Editing an antibody Fv against the KH domain of ribosomal protein uS3c

The target was the KH type-2 domain of small ribosomal subunit protein uS3c from Rhodomonas salina. The site on it combined a glycine-rich, partly helical stretch with a neighbouring strand.

Target sequence: IRNYVKVNLSSAGISKVEIHRKSDQVELEIHTSRPGIIVGRSGSGIDTIKEDLRKIINKNNQIRINVTELK

Starting Fv sequence: VH: EVQLVQSGAEVKEPGSSVKVSCKASGGDFSKLGLSWVRQAPGQGLEWMGVIVLEVNYKNYAQKFQGRVTITADESTTTVYMELSSLRSDDTALYYCARLLSRQSSSGNILNWFAPWGQGTLVTVSS VL: AIRMTQSPSSLSASVGDRVTITCRASQSIDDGLNWYQQKPGKAPKVLIYGASTLQSGVPSRFSGSGSGTDFTLTISRLQPEDFATYYCQQDEGMRFSFGGGTKVEIK

Here is the predicted structure of the unmutated complex.
Amino acid sequence: IRNYVKVNLSSAGISKVEIHRKSDQVELEIHTSRPGIIVGRSGSGIDTIKEDLRKIINKNNQIRINVTELK
Amino acid sequence: EVQLVQSGAEVKEPGSSVKVSCKASGGDFSKLGLSWVRQAPGQGLEWMGVIVLEVNYKNYAQKFQGRVTITADESTTTVYMELSSLRSDDTALYYCARLLSRQSSSGNILNWFAPWGQGTLVTVSS
Amino acid sequence: AIRMTQSPSSLSASVGDRVTITCRASQSIDDGLNWYQQKPGKAPKVLIYGASTLQSGVPSRFSGSGSGTDFTLTISRLQPEDFATYYCQQDEGMRFSFGGGTKVEIK
């Protein structure tokens, strides 16, 4: 999960990816210096990231992605 | 197509707060990006802040940091802007506007506002 | 914050005139500049996004150009419905700001 995020969003200046697992939900907290790179993918770009993460997890979980700006 | 309908005009006392609503319909609310922009009488447009629900992201203009709060209620598909410690120079027409984003062929992220709500007049008087 | 300097603040023109409005950014914003039209008592309406991309339904007499710091909105043949106030707006880093506006009035 962390490797996928760092590779596919490498231009966003990611410092940290926090992962919180619940029974049917995985929540990512992405800490970034360039939140616009992630936020600007809103819509189909984010759905693609979620689908790829479901393949990595090998489960059909609900994926929640949150973006936190550094500084 | 997304439509934005705002709450009605308000008259407020200095030092109080106002909470303006913007009801969104015609799209997937969980993916909505929305900004608040105000316009004082006879003046230009002033950006206040943005919320992007899909990634739980908020950003506020420096001028309003600490006084503005943008929140959302998924059950009513409504976004709220609350401005506290009101002053007479906060008298303005307050707009909500949908944030649209597109990645250009050069890889740049383009952002603009369409559509806009009808505006909510907030008058701050003593 | 990126300051947007828009000029002129107002202008008078006749129907059929070519009108040019400029915006200058305090630092490079690449092509991250939008143009809006606002008529009295109405919400703003986007005309152009990404410096030069015409929004669907906007007449082709509107055009935008520029990149970096200097941007131009052109109306090639001014029509009666074009008398309005025009705003530029930068979109860098999800921190937006508007130019001061240009009021286009009938002569």

HC and LC mark residues of the binder's heavy and light chains, and residues without either label belong to the target. Numbering runs sequentially along each chain and follows no antibody scheme. Nothing was measured: every structure and outcome here is a computed prediction.

In the starting model, CDR-H2 supplied much of the interface, lying against Pro35, Val39, Ile46 and Val67, and HC Val55 formed a backbone-to-backbone hydrogen bond with Val67. CDR-H3 rested on Gly40, LC Met94 touched Val39, and HC Lys31 paired with Asp47. Each trial was made from the best design so far, called the incumbent, and compared with it.

1. The first trial combined HC Leu53Met, Asn56Asp and Asn59Asp, all in CDR-H2. HC Asn56 had rested against Asn66, while HC Leu53 and HC Asn59 had only grazed Arg64 and Glu69, respectively. For the binder carrying these edits, the predicted association was disfavored relative to the incumbent. The variant could not be placed reliably on the target, so its contacts were unknown. Added negative charge near Glu69 may have hurt, but no single edit could be blamed.

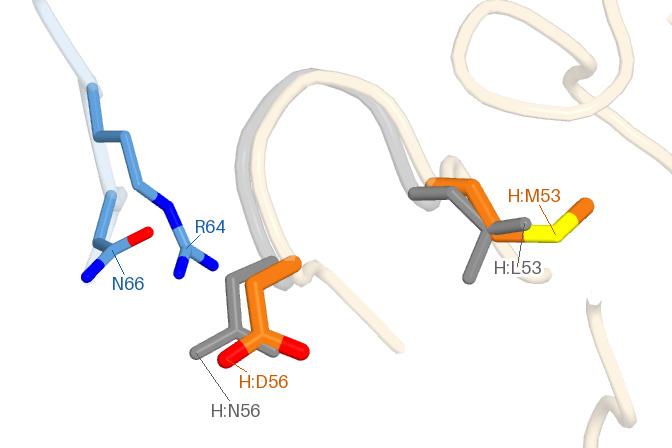
HC Asn56Asp and HC Leu53Met are shown near Arg64 and Asn66, with old side chains in gray, new ones in orange and target residues in blue. The close-ups each come from a single predicted structure, whose polar contacts are dashed; the text goes by what most predictions agree on, which may be fewer bonds.

2. HC Lys31Tyr, Glu54His and Ile109Met touched all three heavy-chain CDRs. HC Lys31 had formed the salt bridge with Asp47, and HC Ile109 had lain on Gly40. HC Glu54 had hydrogen-bonded to Ser42 and the Gly43 backbone while leaning on Ile46. With these edits applied, binding was predicted to go down sharply. No dependable bound arrangement emerged. Losing the salt bridge was one plausible cost, though the three effects could not be separated.

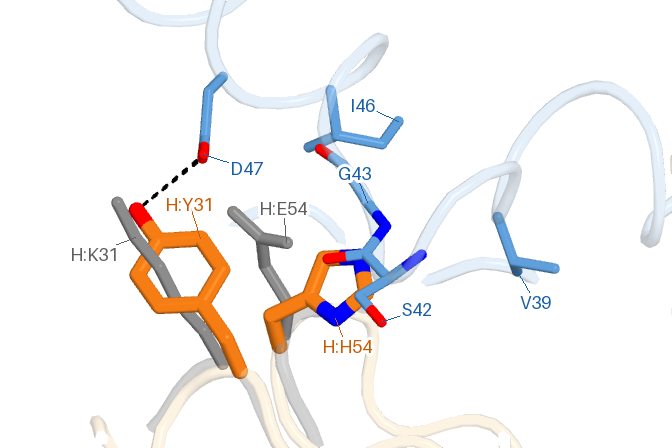
HC Glu54His and HC Lys31Tyr are shown with Val39, Ser42, Gly43, Ile46 and Asp47.

3. HC Tyr57Arg replaced a CDR-H2 ring that had lain against Pro35 and Val39. Predicted affinity was flagged as far below the incumbent's. The model no longer settled on a way for the Fv to bind. Proline and valine offer nonpolar surfaces, which probably suited a flat aromatic ring much better than a flexible, charged side chain.

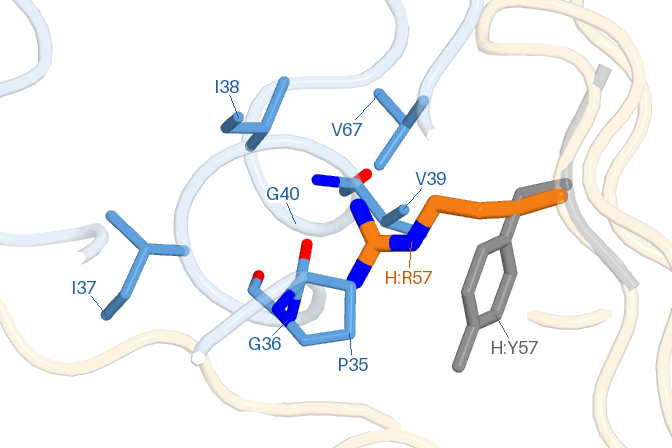
HC Tyr57Arg is laid onto the earlier design's pose, beside the Pro35 to Gly40 stretch and Val67.

4. HC Gln103Pro altered a CDR-H3 residue that had made no lasting contact with the target. With proline in place, the binder appeared to match the incumbent in predicted binding, and the edit was not kept. The proline also stayed clear of the target. This point in the loop seemed to tolerate a more restricted backbone.

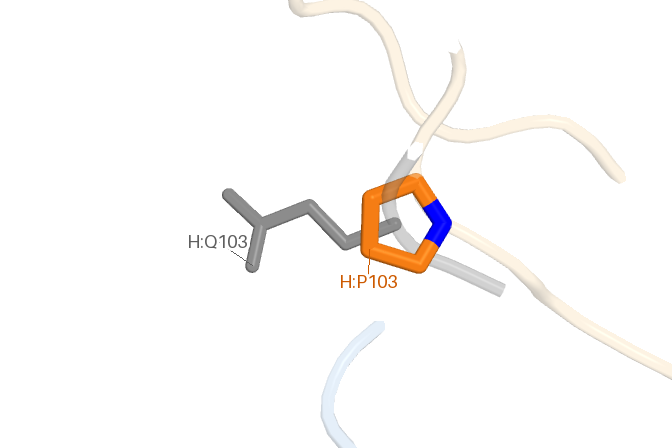
HC Gln103Pro is shown with no target residue near enough to draw.

5. HC Leu53Ile, Asn56Ser and Ser101Asn came together. The old residues had, in that order, brushed Arg64, rested on Asn66 and rested on Gly40. The variant was expected to bind about as well as the incumbent, which stayed. HC Ile53 hydrogen-bonded through its backbone to Arg64, HC Ser56 bonded to Arg64 and Asn66, and HC Asn101 bonded to Ser42. Meanwhile HC Glu54 lost its own bond to Ser42, and HC Val55 came off Val39, so gains and losses may have cancelled.

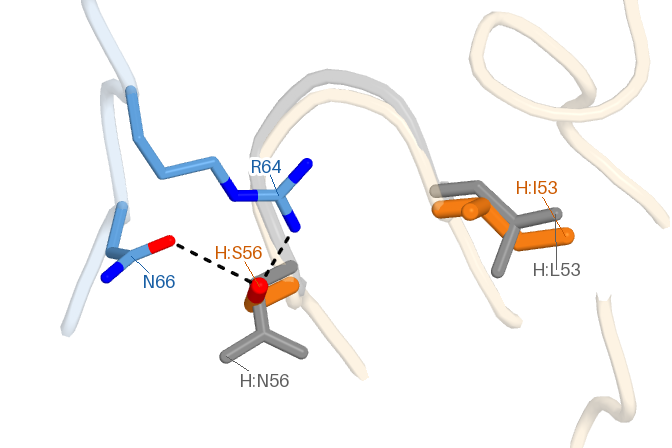
HC Asn56Ser and HC Leu53Ile are shown with Arg64 and Asn66.

6. HC Lys31Asn put a shorter, neutral side chain in place of the CDR-H1 lysine that had paired with Asp47. The edit was evaluated for its effect on binding, and the computed call was unfavorable. HC Asn31 found no stable partner, and HC Glu54 lost its hydrogen bond to Ser42. A salt bridge appeared between LC Arg95 and Glu69 but evidently did not compensate. Engaging Asp47 probably depended on lysine's reach and positive charge.

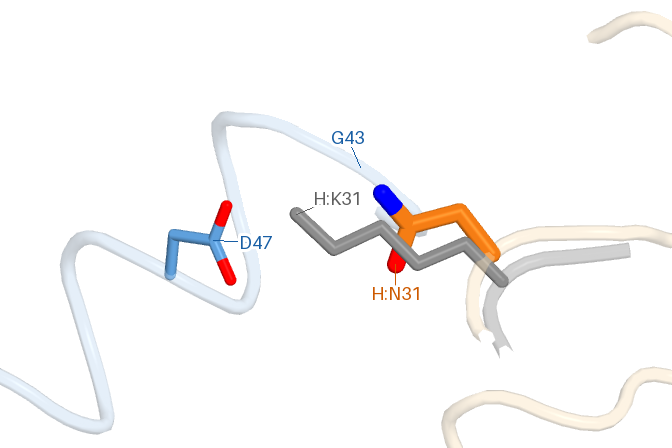
HC Lys31Asn is shown with Gly43 and Asp47.

7. HC Asn111Phe introduced an aromatic ring in CDR-H3, where the asparagine had not consistently touched the target. For the binder carrying it, the predicted association was favored, and this variant became the incumbent. The ring covered Gly36, Val39 and Gly40, and LC Met94 also reached Gly36. Glycines leave the backbone of a helix exposed, which likely gave the ring a flat surface to lie on. That apparently outweighed looser contact of HC Glu54 with Ser42, HC Val55 with Val39 and HC Ser101 with Gly40.

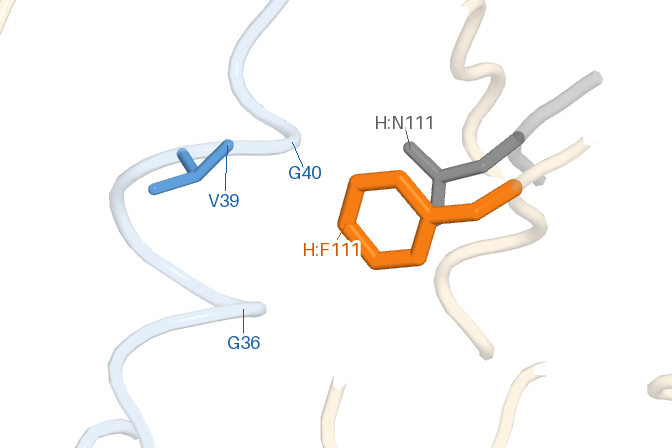
HC Asn111Phe is shown with Gly36, Val39 and Gly40.

8. HC Glu54Tyr changed a CDR-H2 residue that by then lay against Ile46, with its negative charge close to that of Asp47. With tyrosine in place, the modelled binder appeared to outbind the incumbent, and the edit was carried forward. HC Tyr54 nestled against Val39, Ser42, Gly43 and Ile46 and hydrogen-bonded to the Val39 backbone. Nearby, HC Lys31 met Gly43, HC Asn56 bonded to Asn66, and HC Tyr57 reached Val67. The likely benefit was relief of charge repulsion together with fuller packing.

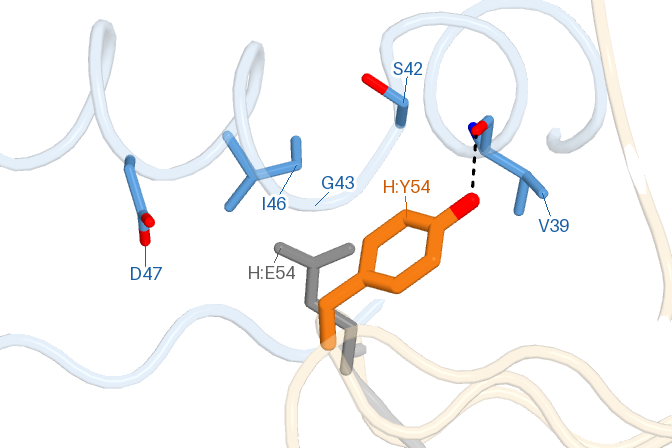
HC Glu54Tyr is shown with Val39, Ser42, Gly43, Ile46 and Asp47.

9. HC Val55Thr exchanged a methyl group for a hydroxyl on the residue that sat against Ile46 and Val67 and paired with the Val67 backbone. The variant was expected to bind less tightly than the incumbent and was dropped. Threonine kept all those contacts, so they alone did not explain the result. A reasonable inference was that burying a hydroxyl among nonpolar side chains carried a cost, even with the shape preserved.

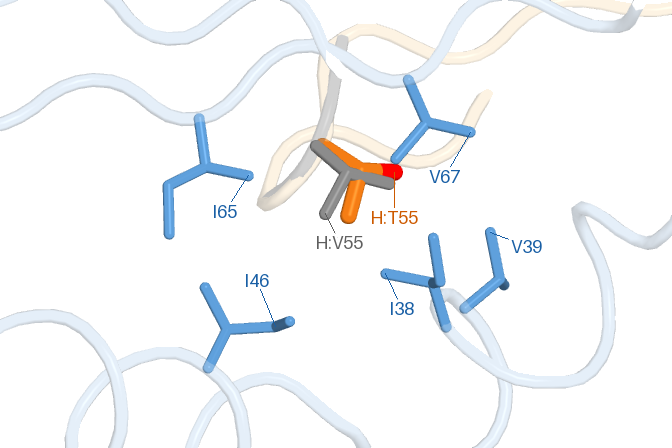
HC Val55Thr is shown with Ile38, Val39, Ile46, Ile65 and Val67.

10. HC Tyr54Glu, Val55Ile and Asn56Gln rewrote consecutive CDR-H2 positions. The tyrosine had spanned the surface from Val39 to Ile46, the valine had touched Ile46 and Val67, and the asparagine had hydrogen-bonded to Asn66. When the set was evaluated, the computed call on binding was strongly unfavorable. HC Glu54 again sat near Asp47, without the bond to Val39. HC Ile55 traded Ile46 for Ile38 and Val39, and HC Gln56 touched Asn66 without bonding to it. Reversing trial 8 probably accounted for part of the loss, but the other edits' shares were unknown.

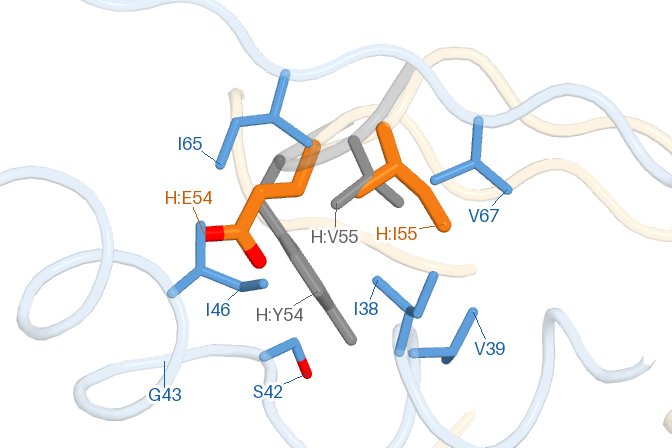
HC Tyr54Glu and HC Val55Ile are shown with target residues including Ile38, Val39, Ser42, Ile46 and Val67.

11. HC Tyr57Asp removed a ring that, in this incumbent, lay against Pro35 and Val67 and hydrogen-bonded to Glu69. For the binder carrying aspartate, the predicted association was heavily disfavored relative to the incumbent. Its placement on the target was too uncertain to interpret. Aspartate presumably left the nonpolar patch uncovered and brought a like charge toward Glu69. Charges of both signs had now fared badly here.

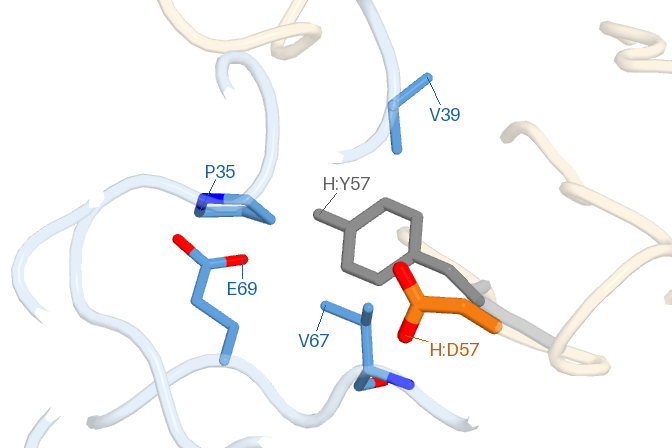
HC Tyr57Asp is laid onto the earlier design's pose, with Pro35, Val39, Val67 and Glu69.

12. HC Tyr57Phe took only the hydroxyl from the same tyrosine, the neighbour of Pro35, Val67 and Glu69. With this edit applied, binding was predicted to stay about flat, and the incumbent remained. Phenylalanine lost the bond to Glu69 but lay against Pro35, Val39 and Val67, while HC Asn56 gained a hydrogen bond to the Ile65 backbone. Set beside the arginine and aspartate results, this suggested that the ring mattered and the hydroxyl was dispensable.

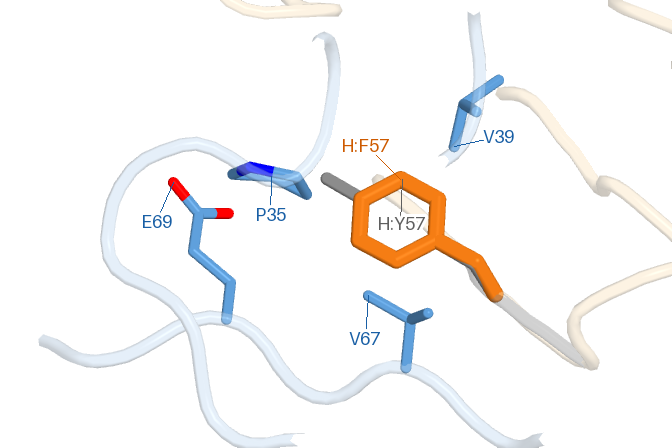
HC Tyr57Phe is shown with Pro35, Val39, Val67 and Glu69.

13. HC Tyr57Phe, Ser101Asn and Gln103Pro were applied together. HC Tyr57 had contacted Pro35, Val67 and Glu69, HC Ser101 had only skimmed Val39 and Gly40, and HC Gln103 had no regular partner on the target. Predicted affinity was flagged as higher, and all three edits passed into the new incumbent. HC Phe57 stayed on Pro35 and Val67, HC Asn101 rested on Gly40 and hydrogen-bonded to Ser42, and HC Pro103 remained out of contact. Elsewhere, HC Asn56 bonded to the Ile65 backbone, HC Asn59 bonded to Glu69, and HC Ile109 took over from HC Phe111 on Gly40. Each edit had appeared in a neutral trial before, so the gain may have depended on the combination or on the edits already kept. None could be credited alone.

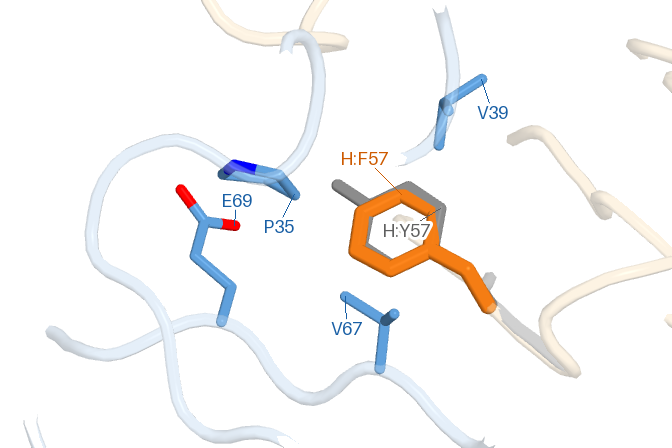
HC Tyr57Phe, one of this trial's edits, is shown with Pro35, Val39, Val67 and Glu69.

14. HC Arg102Pro, Ser105Thr and Ile109Val all fell in CDR-H3. Of the old residues, only HC Ile109 had steadily touched the target, at Ile37 and Gly40. With these edits in place, the modelled binder appeared to underperform the incumbent by a wide margin. HC Val109 merely brushed Gly36, Ile37 and Gly40, and the other two new residues stayed off the target. HC Asn101 lost its bond to Ser42. Either the smaller side chain or an altered loop shape could have been responsible.

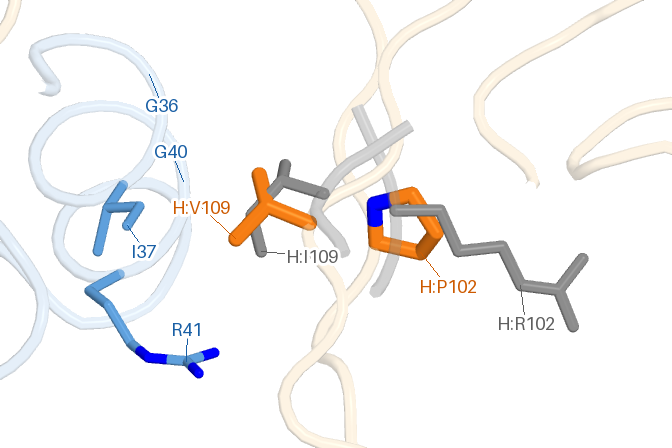
HC Ile109Val and HC Arg102Pro are shown with Gly36, Ile37, Gly40 and Arg41.

15. HC Ile109Val alone trimmed one carbon from the side chain lying on Ile37 and Gly40. The variant was expected to bind about as well as the incumbent and was not adopted. Valine kept both contacts, so shortening this residue was unlikely by itself to explain trial 14.

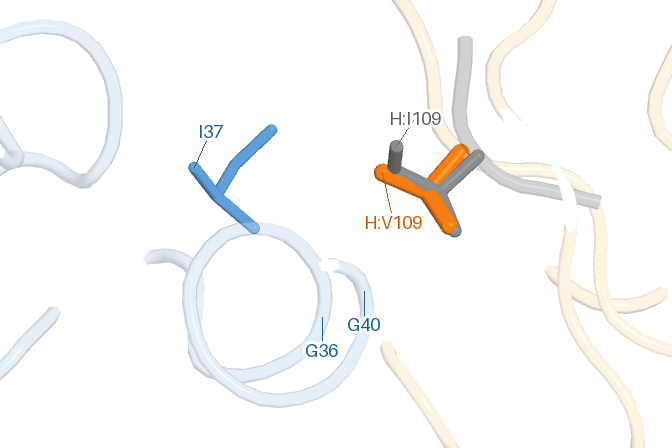
HC Ile109Val is shown with Gly36, Ile37 and Gly40.

16. HC Arg102Pro alone replaced an arginine that had made no persistent target contact. It was evaluated against the incumbent, and the computed call on binding was strongly unfavorable. Proline did not engage the target either, but the adjacent HC Asn101 again lost its bond to Ser42. New contacts of HC Phe57 with Val39 and HC Phe111 with Gly40 brought no rescue. This edit was thus enough to cause a large drop like that in trial 14. Proline restricts backbone angles and lacks an amide hydrogen, so it probably distorted the loop that positioned HC Asn101.

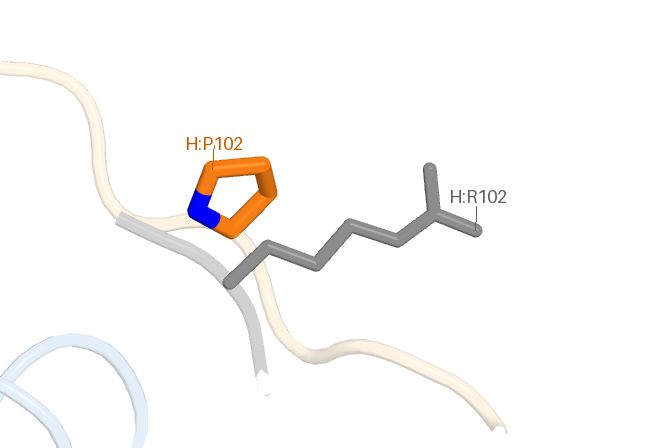
HC Arg102Pro is shown with the old binder laid onto the new pose and no target residue near enough to draw.

The best design overall came from trial 13. It carried HC Glu54Tyr, Tyr57Phe, Ser101Asn, Gln103Pro and Asn111Phe, with the light chain unchanged. It was predicted to bind far better than the starting Fv, and its interface was modelled with confidence.

Final Fv sequence: VH: EVQLVQSGAEVKEPGSSVKVSCKASGGDFSKLGLSWVRQAPGQGLEWMGVIVLYVNFKNYAQKFQGRVTITADESTTTVYMELSSLRSDDTALYYCARLLNRPSSSGNILFWFAPWGQGTLVTVSS VL: AIRMTQSPSSLSASVGDRVTITCRASQSIDDGLNWYQQKPGKAPKVLIYGASTLQSGVPSRFSGSGSGTDFTLTISRLQPEDFATYYCQQDEGMRFSFGGGTKVEIK

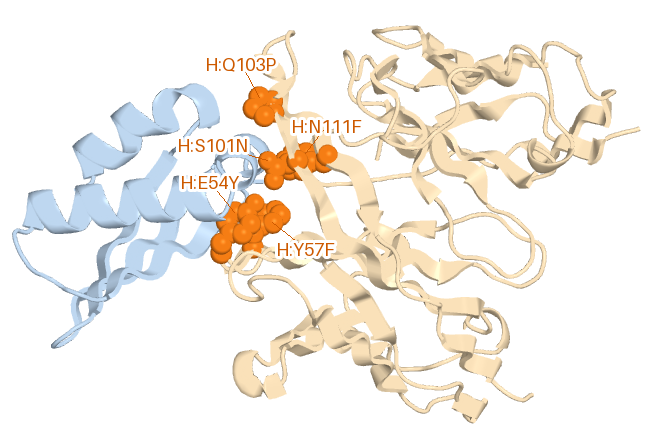
The whole final complex is shown with the target in pale blue, the binder in pale orange and the side chains that differ from the start as orange spheres.

Against this target, the predictions favored aromatic side chains over the exposed backbone and nonpolar residues of the site. The clearest single gains were HC Phe111, lying on Gly36 and Val39, and HC Tyr54, reaching Ile46 while bonding to the Val39 backbone. HC position 57 needed a ring over Pro35 and Val67, with tyrosine or phenylalanine serving. HC position 55 preferred nonpolar valine to threonine where it paired with the target strand. HC Val52 and LC Met94 completed the packing around Val39 but were never varied, and HC position 109 accepted isoleucine or valine.

Around that core, the predictions favored a positive HC Lys31 opposite Asp47. The best model also had asparagines at HC positions 56, 59 and 101 bonding to Asn66, Glu69 and Ser42, respectively, and LC Arg95 pairing with Glu69, although their separate contributions were not isolated. The changes to avoid were an acidic residue at HC position 54, a charge in place of the ring at HC position 57, a hydroxyl at HC position 55 and loss of the salt bridge to Asp47. Proline was tolerated at HC position 103 but strongly disfavored at HC position 102, even though neither position made steady contact with the target.